The target is a PepSY domain-containing protein from Planctomycetota.

Target sequence: MKRIIATAAVCTIGLSTAWALKPHNHEGHDAEATKMKLSNAPTAVQTAIKSAAGSATVTDVEKETEDGFTLYEAAWKVGDVDHEVNVNEAGEVMETEMSVSGDAVPAAVQAAAMKHLLKGATAEFEKKMVVLYEIEAMVDGKEVELLVDPSGRVVELEADDDHEDDDDDDDDDGDKD

Starting binder sequence: MKIIYSKNLRILLYKLIYLLKKKNKSGPFYFKKKDKGKYIEKIIIYYDIKEDVFYLIKVYYPK

Computed backbone of the complex, before any changes:
């Protein structure tokens, strides 16, 4: 099962580097990101980011190392829409992200959010696409399904069903789930 | 609804794709709650199986 999602972005010219300068405090990152000039990135990365950004100008990227693989992240605006793309050293898109209006999300997404808006809360919405390849392979004579990202990393799936216990913060507001 | 933890958001999304595709299911998932001092930020991840995309819902609660 193969999932390739490409997001074409129509970009606002003149958006400088604000998104590339966003403080790096993304949860779950294993390595520190370093801001650098796009012109110093590998040619394949420059091509991929420029193609994703279209007419927007991207001058800086965040470089990070994740499990020994180098990734580059760029951000830009198209009108009021924030965009991000993450590519590997070969210029393969790993993921894309864009902000979306709450009016533009599916009703099921609005319903999911509504459970958490009842106490003066506000919400911001983003649409994110990730690229993952499904490969059927033979291992020791058995057919197995492998999930591989564009950098060739095999996604290890836990056999433990510990997700059956909702996170301790999933009931954090005493919400009526 | 079940929650799968990972410190890396992309790895979490990969695991969710696998599980949800197997079950042919859409639905919300919780990623993290952050105390931002003045407000609390909660991130809800919703997978839409028909569009094959994730929606991230960042909810901010005043303290």
């Amino acid at each position: 099962m193969k999932r390739i999602i490409a997001t074409a972005a129509v970009c606002t010219i003149g958006l400088s580097t604000a998104w590339a300068l966003k403080p790096h405090n993304h949860e779950g990152h294993d390595a520190e990101a370093t801001k650098m000039k796009l012109s110093n990135a590998p040619t394949a990365v420059q091509t991929a980011i420029k193609s994703a950004a279209g007419s927007a100008t991207v001058t800086d990227v965040e470089k990070e190392t994740e499990d020994g693989f180098t990734l580059y992240e760029a951000a830009w605006k198209v009108g009021d829409v924030d965009h991000e793309v993450n590519v590997n050293e070969a210029g393969e898109v790993m993921e894309t992200e864009m902000s979306v209006s709450g009016d533009a999300v599916p009703a099921a997404v609005q319903a999911a959010a509504m459970k958490h808006l009842l106490k003066g809360a506000t919400a911001e919405f983003e649409k994110k696409m990730v690229v993952l390849y499904e490969i059927e392979a033979m291992v020791d004579g058995k057919e197995v399904e492998l999930l591989v990202d564009p950098s060739g990393r095999v996604v290890e799936l836990e056999a433990d069903d510990d997700h059956e216990d909702d996170d301790d913060d999933d009931d954090d507001d005493g919400d009526k789930d | 609804m079940k929650i799968i933890y990972s410190k890396n958001l992309r790895i979490l999304l990969y695991k969710l794709i696998y599980l949800l595709k197997k079950k042919n299911k859409s639905g919300p998932f919780y990623f993290k709650k952050k105390d931002k001092g003045k407000y609390i930020e909660k991130i809800i991840i919703y997978y839409d199986i028909k569009e094959d995309v994730f929606y991230l819902i960042k909810v901010y609660y005043p303290k």

All structures and binding outcomes described here are computational predictions, and none has been measured.

## Mutant 1: positions 52 and 60

The binder's third strand takes two changes, Asp52 to Asn and Tyr60 to Arg. Asp52 forms a salt bridge with target Arg3, while Tyr60 lies against target Glu124 and hydrogen-bonds to it.

Predicted affinity decreases, so the starting design remains the incumbent. Arg60 makes a salt bridge with Glu124, but Asn52 loses Arg3, and binder Val53 leaves target Met129. The new charge pair may not repay the loss of the tyrosine ring's packing.

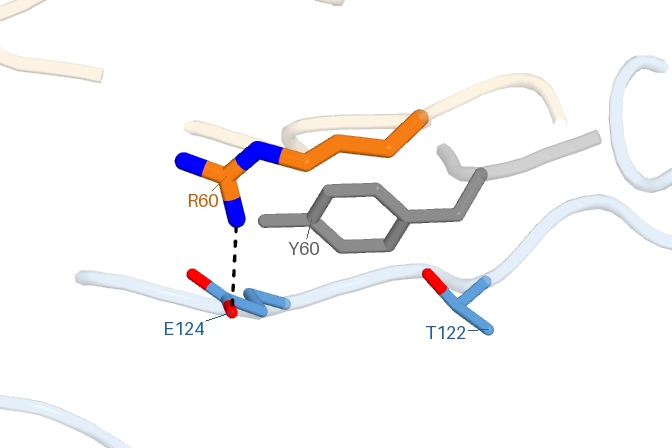
Tyr60 to Arg beside target Thr122 and Glu124, with the old side chain gray, the new one orange and target residues blue. Here and below, any dashes link polar atoms that lie close in one sampled model; only those that persist from model to model count as bonds in the text.

## Mutant 2: positions 34 and 52

Lys34 to Arg alters a loop residue that grazes target Glu27, and Asp52 to Tyr removes the charge facing target Arg3.

The pair is predicted to be harmless, but is not adopted. Arg34 finds no lasting partner, while Tyr52 rests on target Thr7 and Ala9 and makes a backbone hydrogen bond with target Val10. These contacts may offset the lost salt bridge.

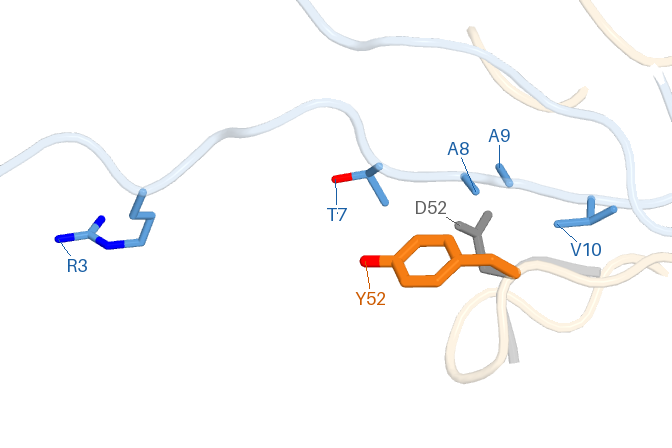
Asp52 to Tyr, with target Arg3, Thr7, Ala9 and Val10.

## Mutant 3: positions 13 and 32

Leu13 to Pro replaces a helix residue lying against target Lys128 and Val130. Lys32 to Gln alters a loop residue that skims target Asp169.

Predicted affinity is about unchanged, and the incumbent stays. Neither new residue holds a contact. Proline usually strains a helix, but a shift in the pose may compensate: binder Leu12 reaches Lys128, and binder Arg10 trades target Glu66 and Glu95 for Glu73.

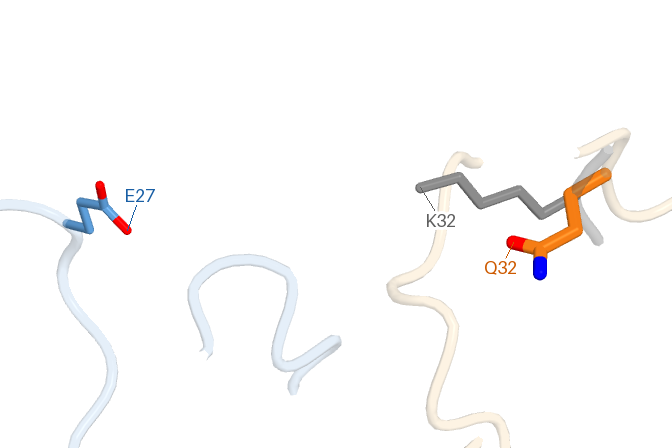
Lys32 to Gln, shown with target Glu27.

## Mutant 4: positions 17 and 56

This mutant combines Ile17 to Trp and Leu56 to Arg. Ile17, in the helix, touches target Arg3 and Val130. Leu56, in the third strand, pairs with the backbone of target Glu126 and leans on target Lys128.

It is expected to be a much weaker binder and is discarded. No reliable pose emerges to explain why. Tryptophan may crowd the helix face, or Lys128 may repel the arginine.

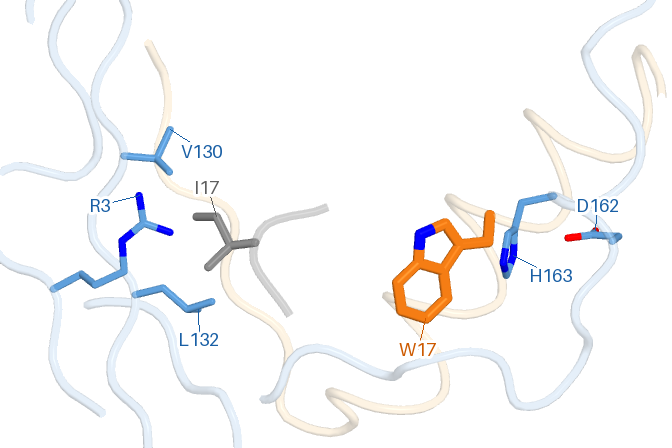
Ile17 to Trp, overlaid on the incumbent's pose near target Arg3, Val130 and Leu132.

## Mutant 5: positions 9 and 61

Leu9 to Ala trims a helix residue that brushes target Gly28 and Lys128. Tyr61 to Leu removes a third-strand ring that hydrogen-bonds to target His116 and sits against it and Ala121.

The result is a large predicted loss, and neither change is kept. The binder cannot be placed with confidence. Leucine cannot reproduce tyrosine's side-chain hydrogen bonding, but Leu9 could also matter more than its light contacts suggest.

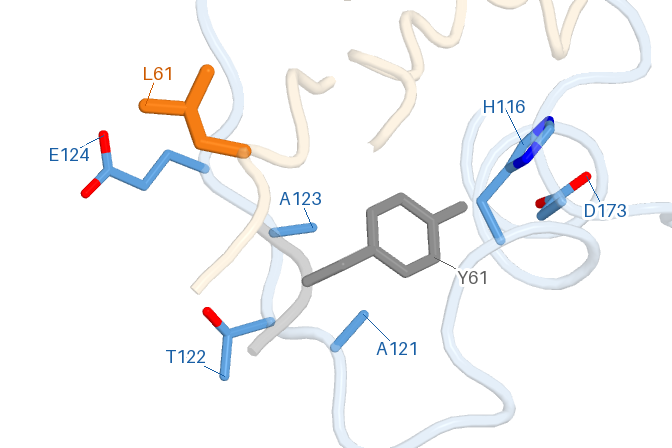
Tyr61 to Leu, overlaid on the incumbent's pose near target His116 and Ala121.

## Mutant 6: positions 9, 17 and 54

The changes are Leu9 to Tyr, Ile17 to Leu and Phe54 to Trp. Leu9 lies near target Lys128, Ile17 touches target Arg3 and Val130, and Phe54, in the third strand, pairs with the backbone of Lys128.

Together they are predicted to diminish binding and are dropped. The pose is uncertain, so poor accommodation of the larger rings is only a guess.

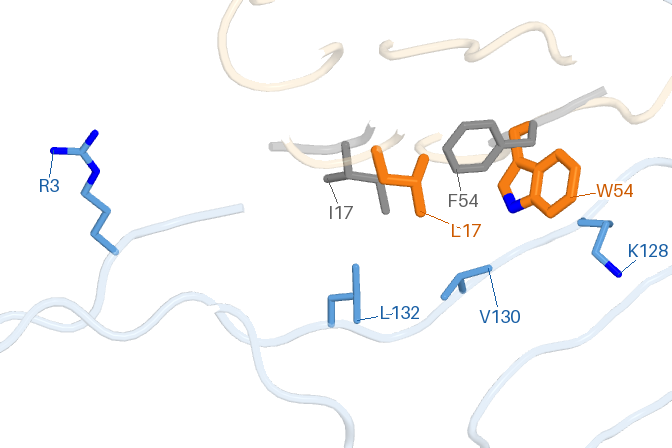
Phe54 to Trp and Ile17 to Leu, with target Arg3, Lys128, Val130 and Leu132.

## Mutant 7: positions 61 and 62

Tyr61 to Val and Pro62 to Ala reshape the end of the third strand, where tyrosine engages target His116 and Ala121, and proline meets target Gly120.

Predicted binding holds about level, leaving the incumbent in place. Val61 only grazes Ala121 and Ala62 has no stable contact, while binder Tyr14 gains target Val131. Tyr61 thus appears dispensable, which casts more suspicion on Leu9 to Ala in mutant 5.

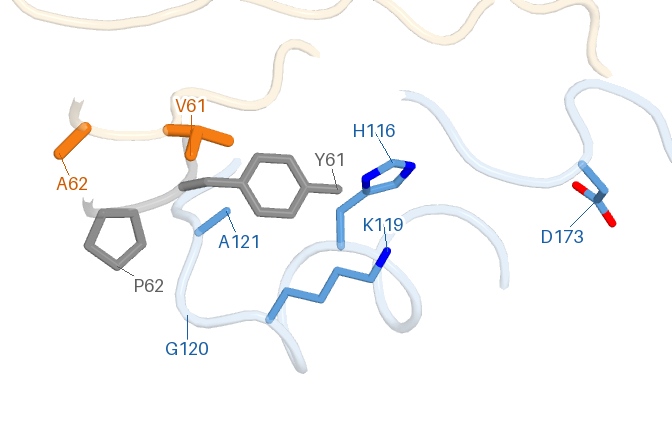
Tyr61 to Val and Pro62 to Ala, near target His116, Gly120 and Ala121.

## Mutant 8: positions 53 and 57

Val53 to Glu and Ile57 to Thr make the third strand more polar. Val53 lies against target Lys127 and Met129, and Ile57 against target Val109, Ala113 and Phe125.

Predicted affinity decreases sharply, and the mutant is rejected. There is no dependable pose, but both changes plausibly weaken nonpolar packing. Threonine keeps isoleucine's branching, yet is smaller and brings a hydroxyl to a hydrophobic patch.

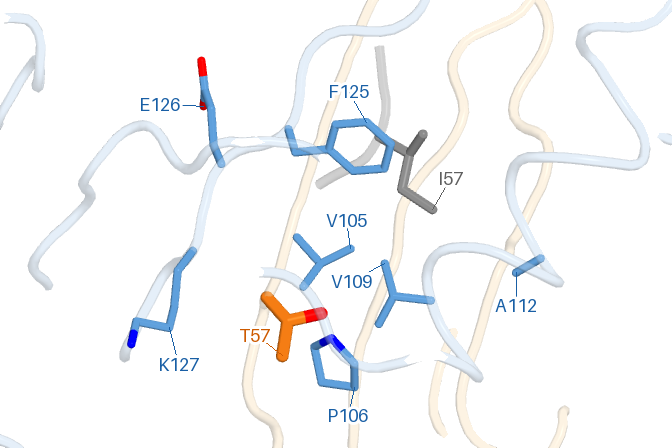
Ile57 to Thr, overlaid on the incumbent's pose near target Val109 and Phe125.

## Mutant 9: positions 10 and 42

Arg10 to Tyr replaces the helix residue that forms salt bridges with target Glu66 and Glu95. Lys42 to Ser shortens a second-strand residue that hydrogen-bonds to target His116.

The combination is predicted to be harmful and is not kept. Its contacts cannot be assigned reliably. Tyrosine lacks the charge to complement the glutamates, and serine may be too short to reach His116.

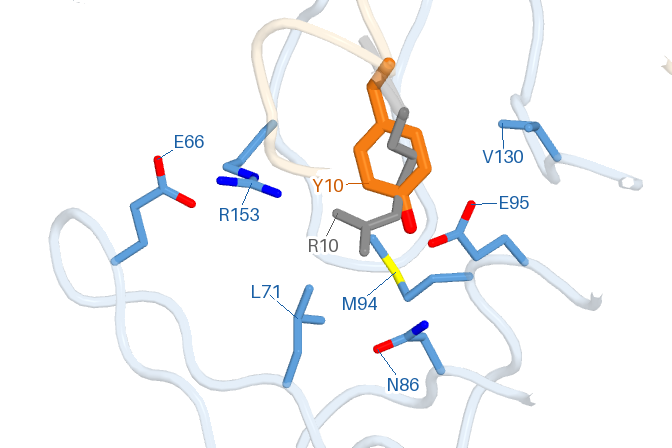
Arg10 to Tyr, with target Glu66, Met94, Glu95 and Arg153.

## Mutant 10: positions 30 and 57

Tyr30 to Asn alters a first-strand residue with no regular target partner. Ile57 to His alters the residue facing target Val109, Ala113 and Phe125.

A large predicted loss leaves the incumbent standing. Although the pose is unresolved, a second polar replacement for Ile57 accompanying such a loss suggests that this patch needs a hydrophobic partner. An effect of Asn30 on the binder's fold cannot be excluded.

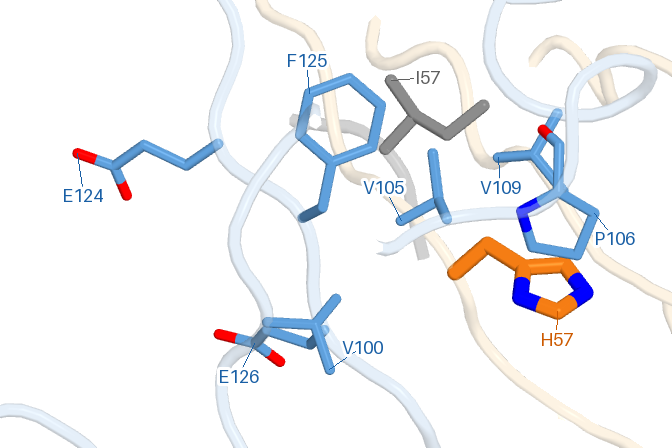
Ile57 to His, overlaid on the incumbent's pose near target Val109 and Phe125.

## Mutant 11: positions 52 and 53

Asp52 to Trp and Val53 to Trp put large rings where aspartate pairs with target Arg3 and valine touches target Lys127 and Met129.

This mutant is expected to be a weaker binder and is set aside. Trp52 reaches target Thr7 and Ala8, while Trp53 keeps Lys127 but loses Met129. Since position 52 tolerates a ring in mutant 2, bulk at 53 is the likelier cause.

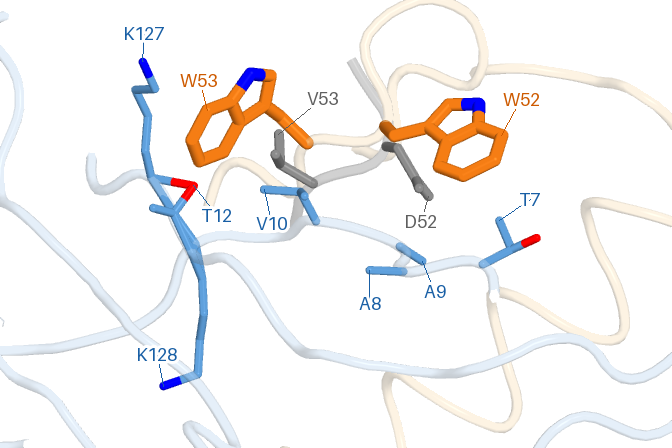
Val53 to Trp and Asp52 to Trp, with target Thr7, Ala8 and Lys127.

## Mutant 12: positions 5, 7 and 54

Tyr5 to Leu, Lys7 to Arg and Phe54 to Leu come together. Loop residue Tyr5 skims target Asp167, helix residue Lys7 skims target Gly28, and Phe54 pairs with the backbone of target Lys128.

The set is predicted to be neutral and is not carried forward. Arg7 forms a salt bridge with target Asp67, and Leu54 adds packing against Lys128. These gains may be cancelled as Arg7 nears the like-charged target Arg153 and binder Leu13 loses its contacts.

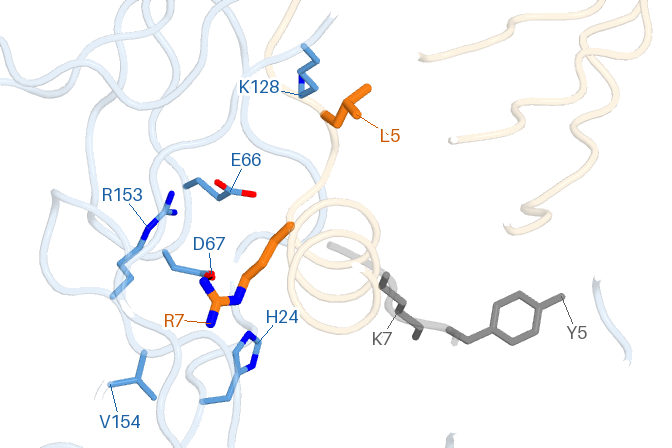
Lys7 to Arg and Tyr5 to Leu near target Glu66, Asp67, Lys128 and Arg153, with the incumbent overlaid on the mutant's pose.

## Mutant 13: positions 52, 56 and 62

The third strand receives Asp52 to Phe, Leu56 to Phe and Pro62 to Gly. The old side chains touch target Arg3, Lys128 and Gly120, respectively.

Predicted affinity hardly moves, and the incumbent is retained. Phe52 and Gly62 make little contact, but Phe56 preserves both the packing against Lys128 and the backbone bond to target Glu126. Position 56 seems able to accept a larger nonpolar group.

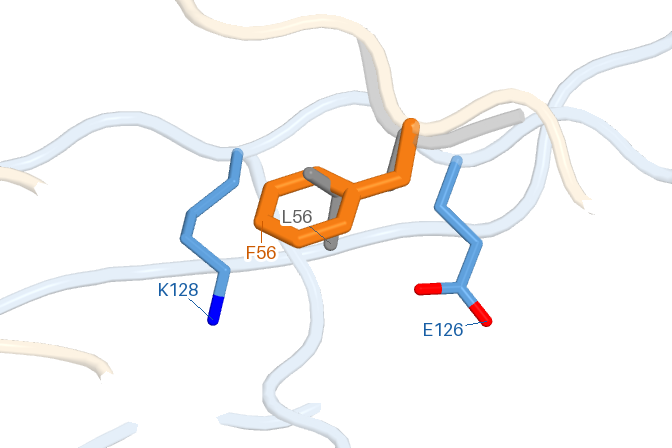
Leu56 to Phe beside target Glu126 and Lys128.

## Mutant 14: positions 5 and 61

Tyr5 to Asn and Tyr61 to Asn exchange two rings for small amides. Tyr5 brushes target Asp167, while Tyr61 hydrogen-bonds to target His116 and touches target Ala121.

Predicted affinity increases, and this mutant becomes the incumbent. Asn61 hydrogen-bonds to the backbone of target His116 and Leu118, whereas Asn5 only grazes target His29. Binder Lys7 also gains a salt bridge with target Asp67, and binder Leu9 settles against target Lys128. A short amide may suit the exposed backbone where the target's helix ends, though neither change is tested alone.

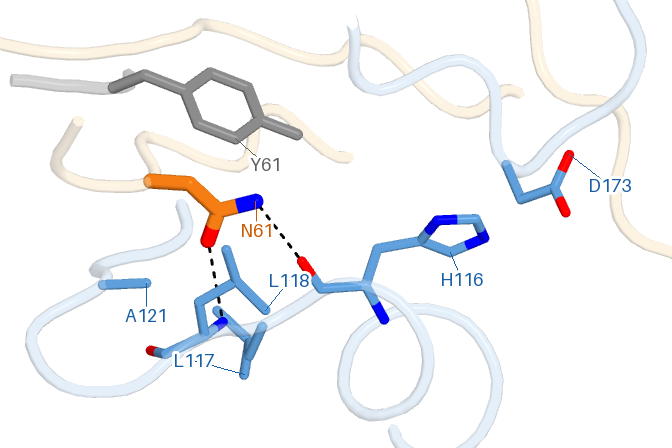
Tyr61 to Asn, with target His116, Leu117 and Leu118.

## Mutant 15: positions 10 and 58

Arg10 to Lys and Lys58 to Arg both preserve charge. Arg10 bridges target Glu66 and Glu95 and touches target Met94, while Lys58, in the third strand, pairs with the backbone of target Glu124.

The swap is predicted to diminish binding and is dropped. Arg58 keeps the backbone bond, but Lys10 holds only Glu95, and neighboring helix residues lose packing. Arginine's broad guanidinium group probably spans the glutamates better than lysine's single amine.

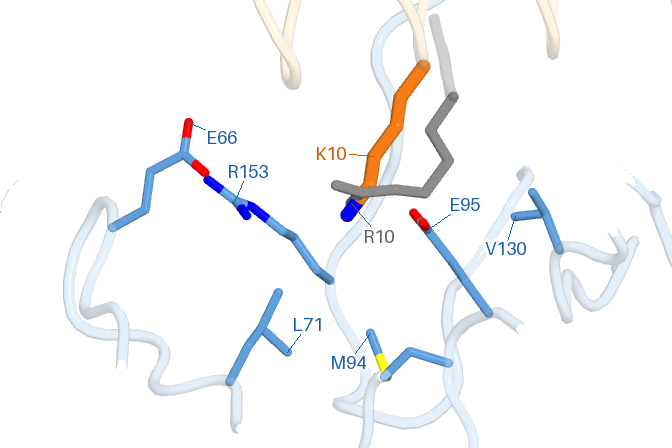
Arg10 to Lys, with target Glu66, Met94 and Glu95.

## Mutant 16: positions 18 and 21

Tyr18 to His and Lys21 to Arg both lie in the helix. Tyr18 hydrogen-bonds to target Glu145 and rests on target Leu147 and Leu157, while Lys21 has no persistent contact.

The outcome is a predicted gain, and both changes join the incumbent. His18 stays on the leucines, and Arg21 just reaches target Leu132 and Glu134. These local contacts do not explain the gain. It may come from a shifted pose in which binder Glu51 pairs with target Lys127 and binder Val53 regains target Met129.

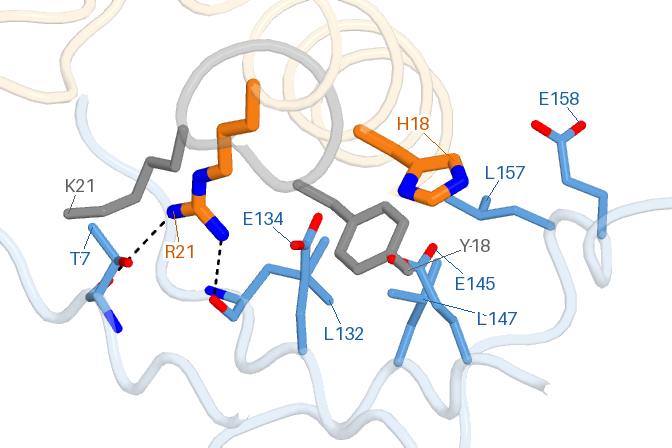
Tyr18 to His and Lys21 to Arg, with target Glu134, Glu145, Leu147 and Leu157.

## Mutant 17: positions 4, 17 and 59

The changes are Ile4 to Lys, Ile17 to Lys and Val59 to Ile. Loop residue Ile4 has no steady partner, Ile17 now only skims target Val130 and Leu132, and Val59, in the third strand, touches target Leu117.

They are predicted to boost binding, and all three are kept. Ile59 spreads across target Ala113, His116 and Leu117, and Lys17 hydrogen-bonds to the backbone of Val130. Lys4 lies against target His24 and, despite the like charge, target Lys22. Fuller packing and the new hydrogen bond may both contribute.

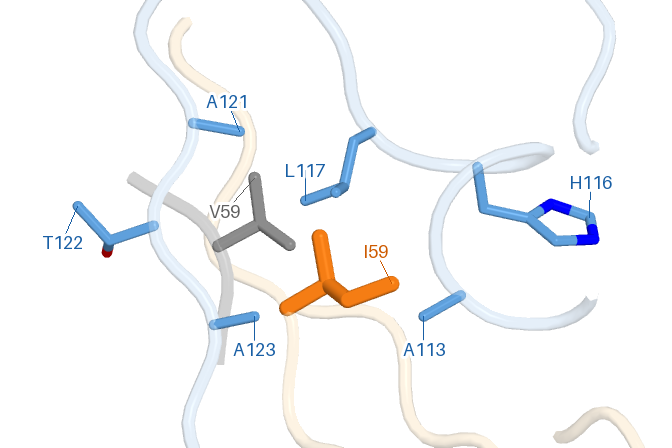
Val59 to Ile beside target Ala113, His116 and Leu117.

## Mutant 18: positions 6 and 45

Ser6 to Ala alters a helix residue that brushes target Glu64 and Glu95. Ile45 to Val trims a second-strand residue with no lasting target contact.

The pair is predicted to be harmless but no help, so the incumbent stays. Neither new residue engages the target, suggesting that both positions are peripheral to the interface.

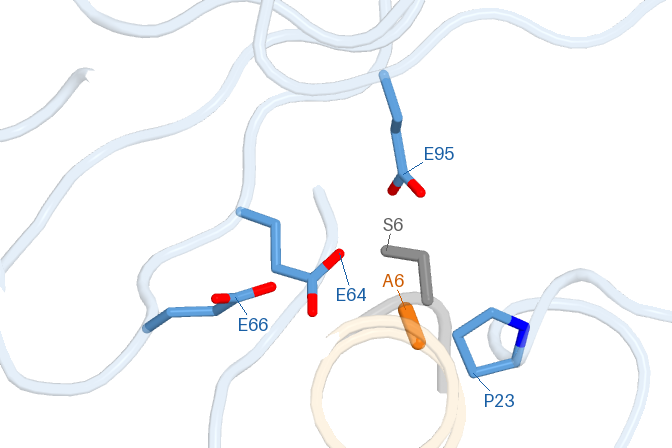
Ser6 to Ala, near target Glu64 and Glu95.

## What the predictions favor

The best design is mutant 17, which is expected to be a much stronger binder than the start and has a confidently modelled interface. It carries Ile4 to Lys, Tyr5 to Asn, Ile17 to Lys, Tyr18 to His, Lys21 to Arg, Val59 to Ile and Tyr61 to Asn.

Final binder sequence: MKIKNSKNLRILLYKLKHLLRKKNKSGPFYFKKKDKGKYIEKIIIYYDIKEDVFYLIKIYNPK

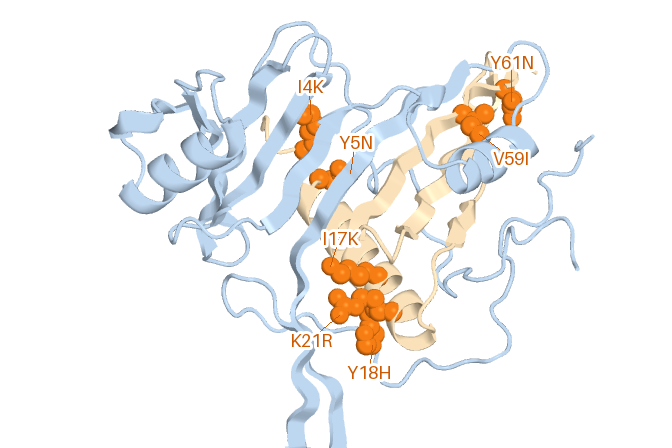
The final complex, with the target pale blue, the binder pale orange and side chains that differ from the start as orange spheres.

The predictions favor a binder whose third strand pairs, through the backbone at positions 54, 56, 58 and 60, with the target strand running from Thr122 to Lys128. The alternating side chains supply nonpolar packing: a compact Val53 against target Met129, Tyr55 and Ile57 around target Val109, and Ile59 against target Ala113 and Leu117. At position 61, a small amide can bond to the target's backbone.

On the binder's helix, they favor Arg10 between target Glu66 and Glu95, Leu9 against target Lys128, and Tyr14, which is never varied, across target Val130 to Leu132. Polar side chains complete this face, with Lys7, His18 and Arg21 meeting target Asp67, Glu145 and Glu134, respectively, and Lys17 reaching the backbone of target Val130.

The predicted losses argue against polar residues at binder position 57, charge or great bulk at 53, replacing Arg10 or Leu9, and combining Trp17 with Arg56. Every mutant carries several changes, so each of these preferences remains an inference.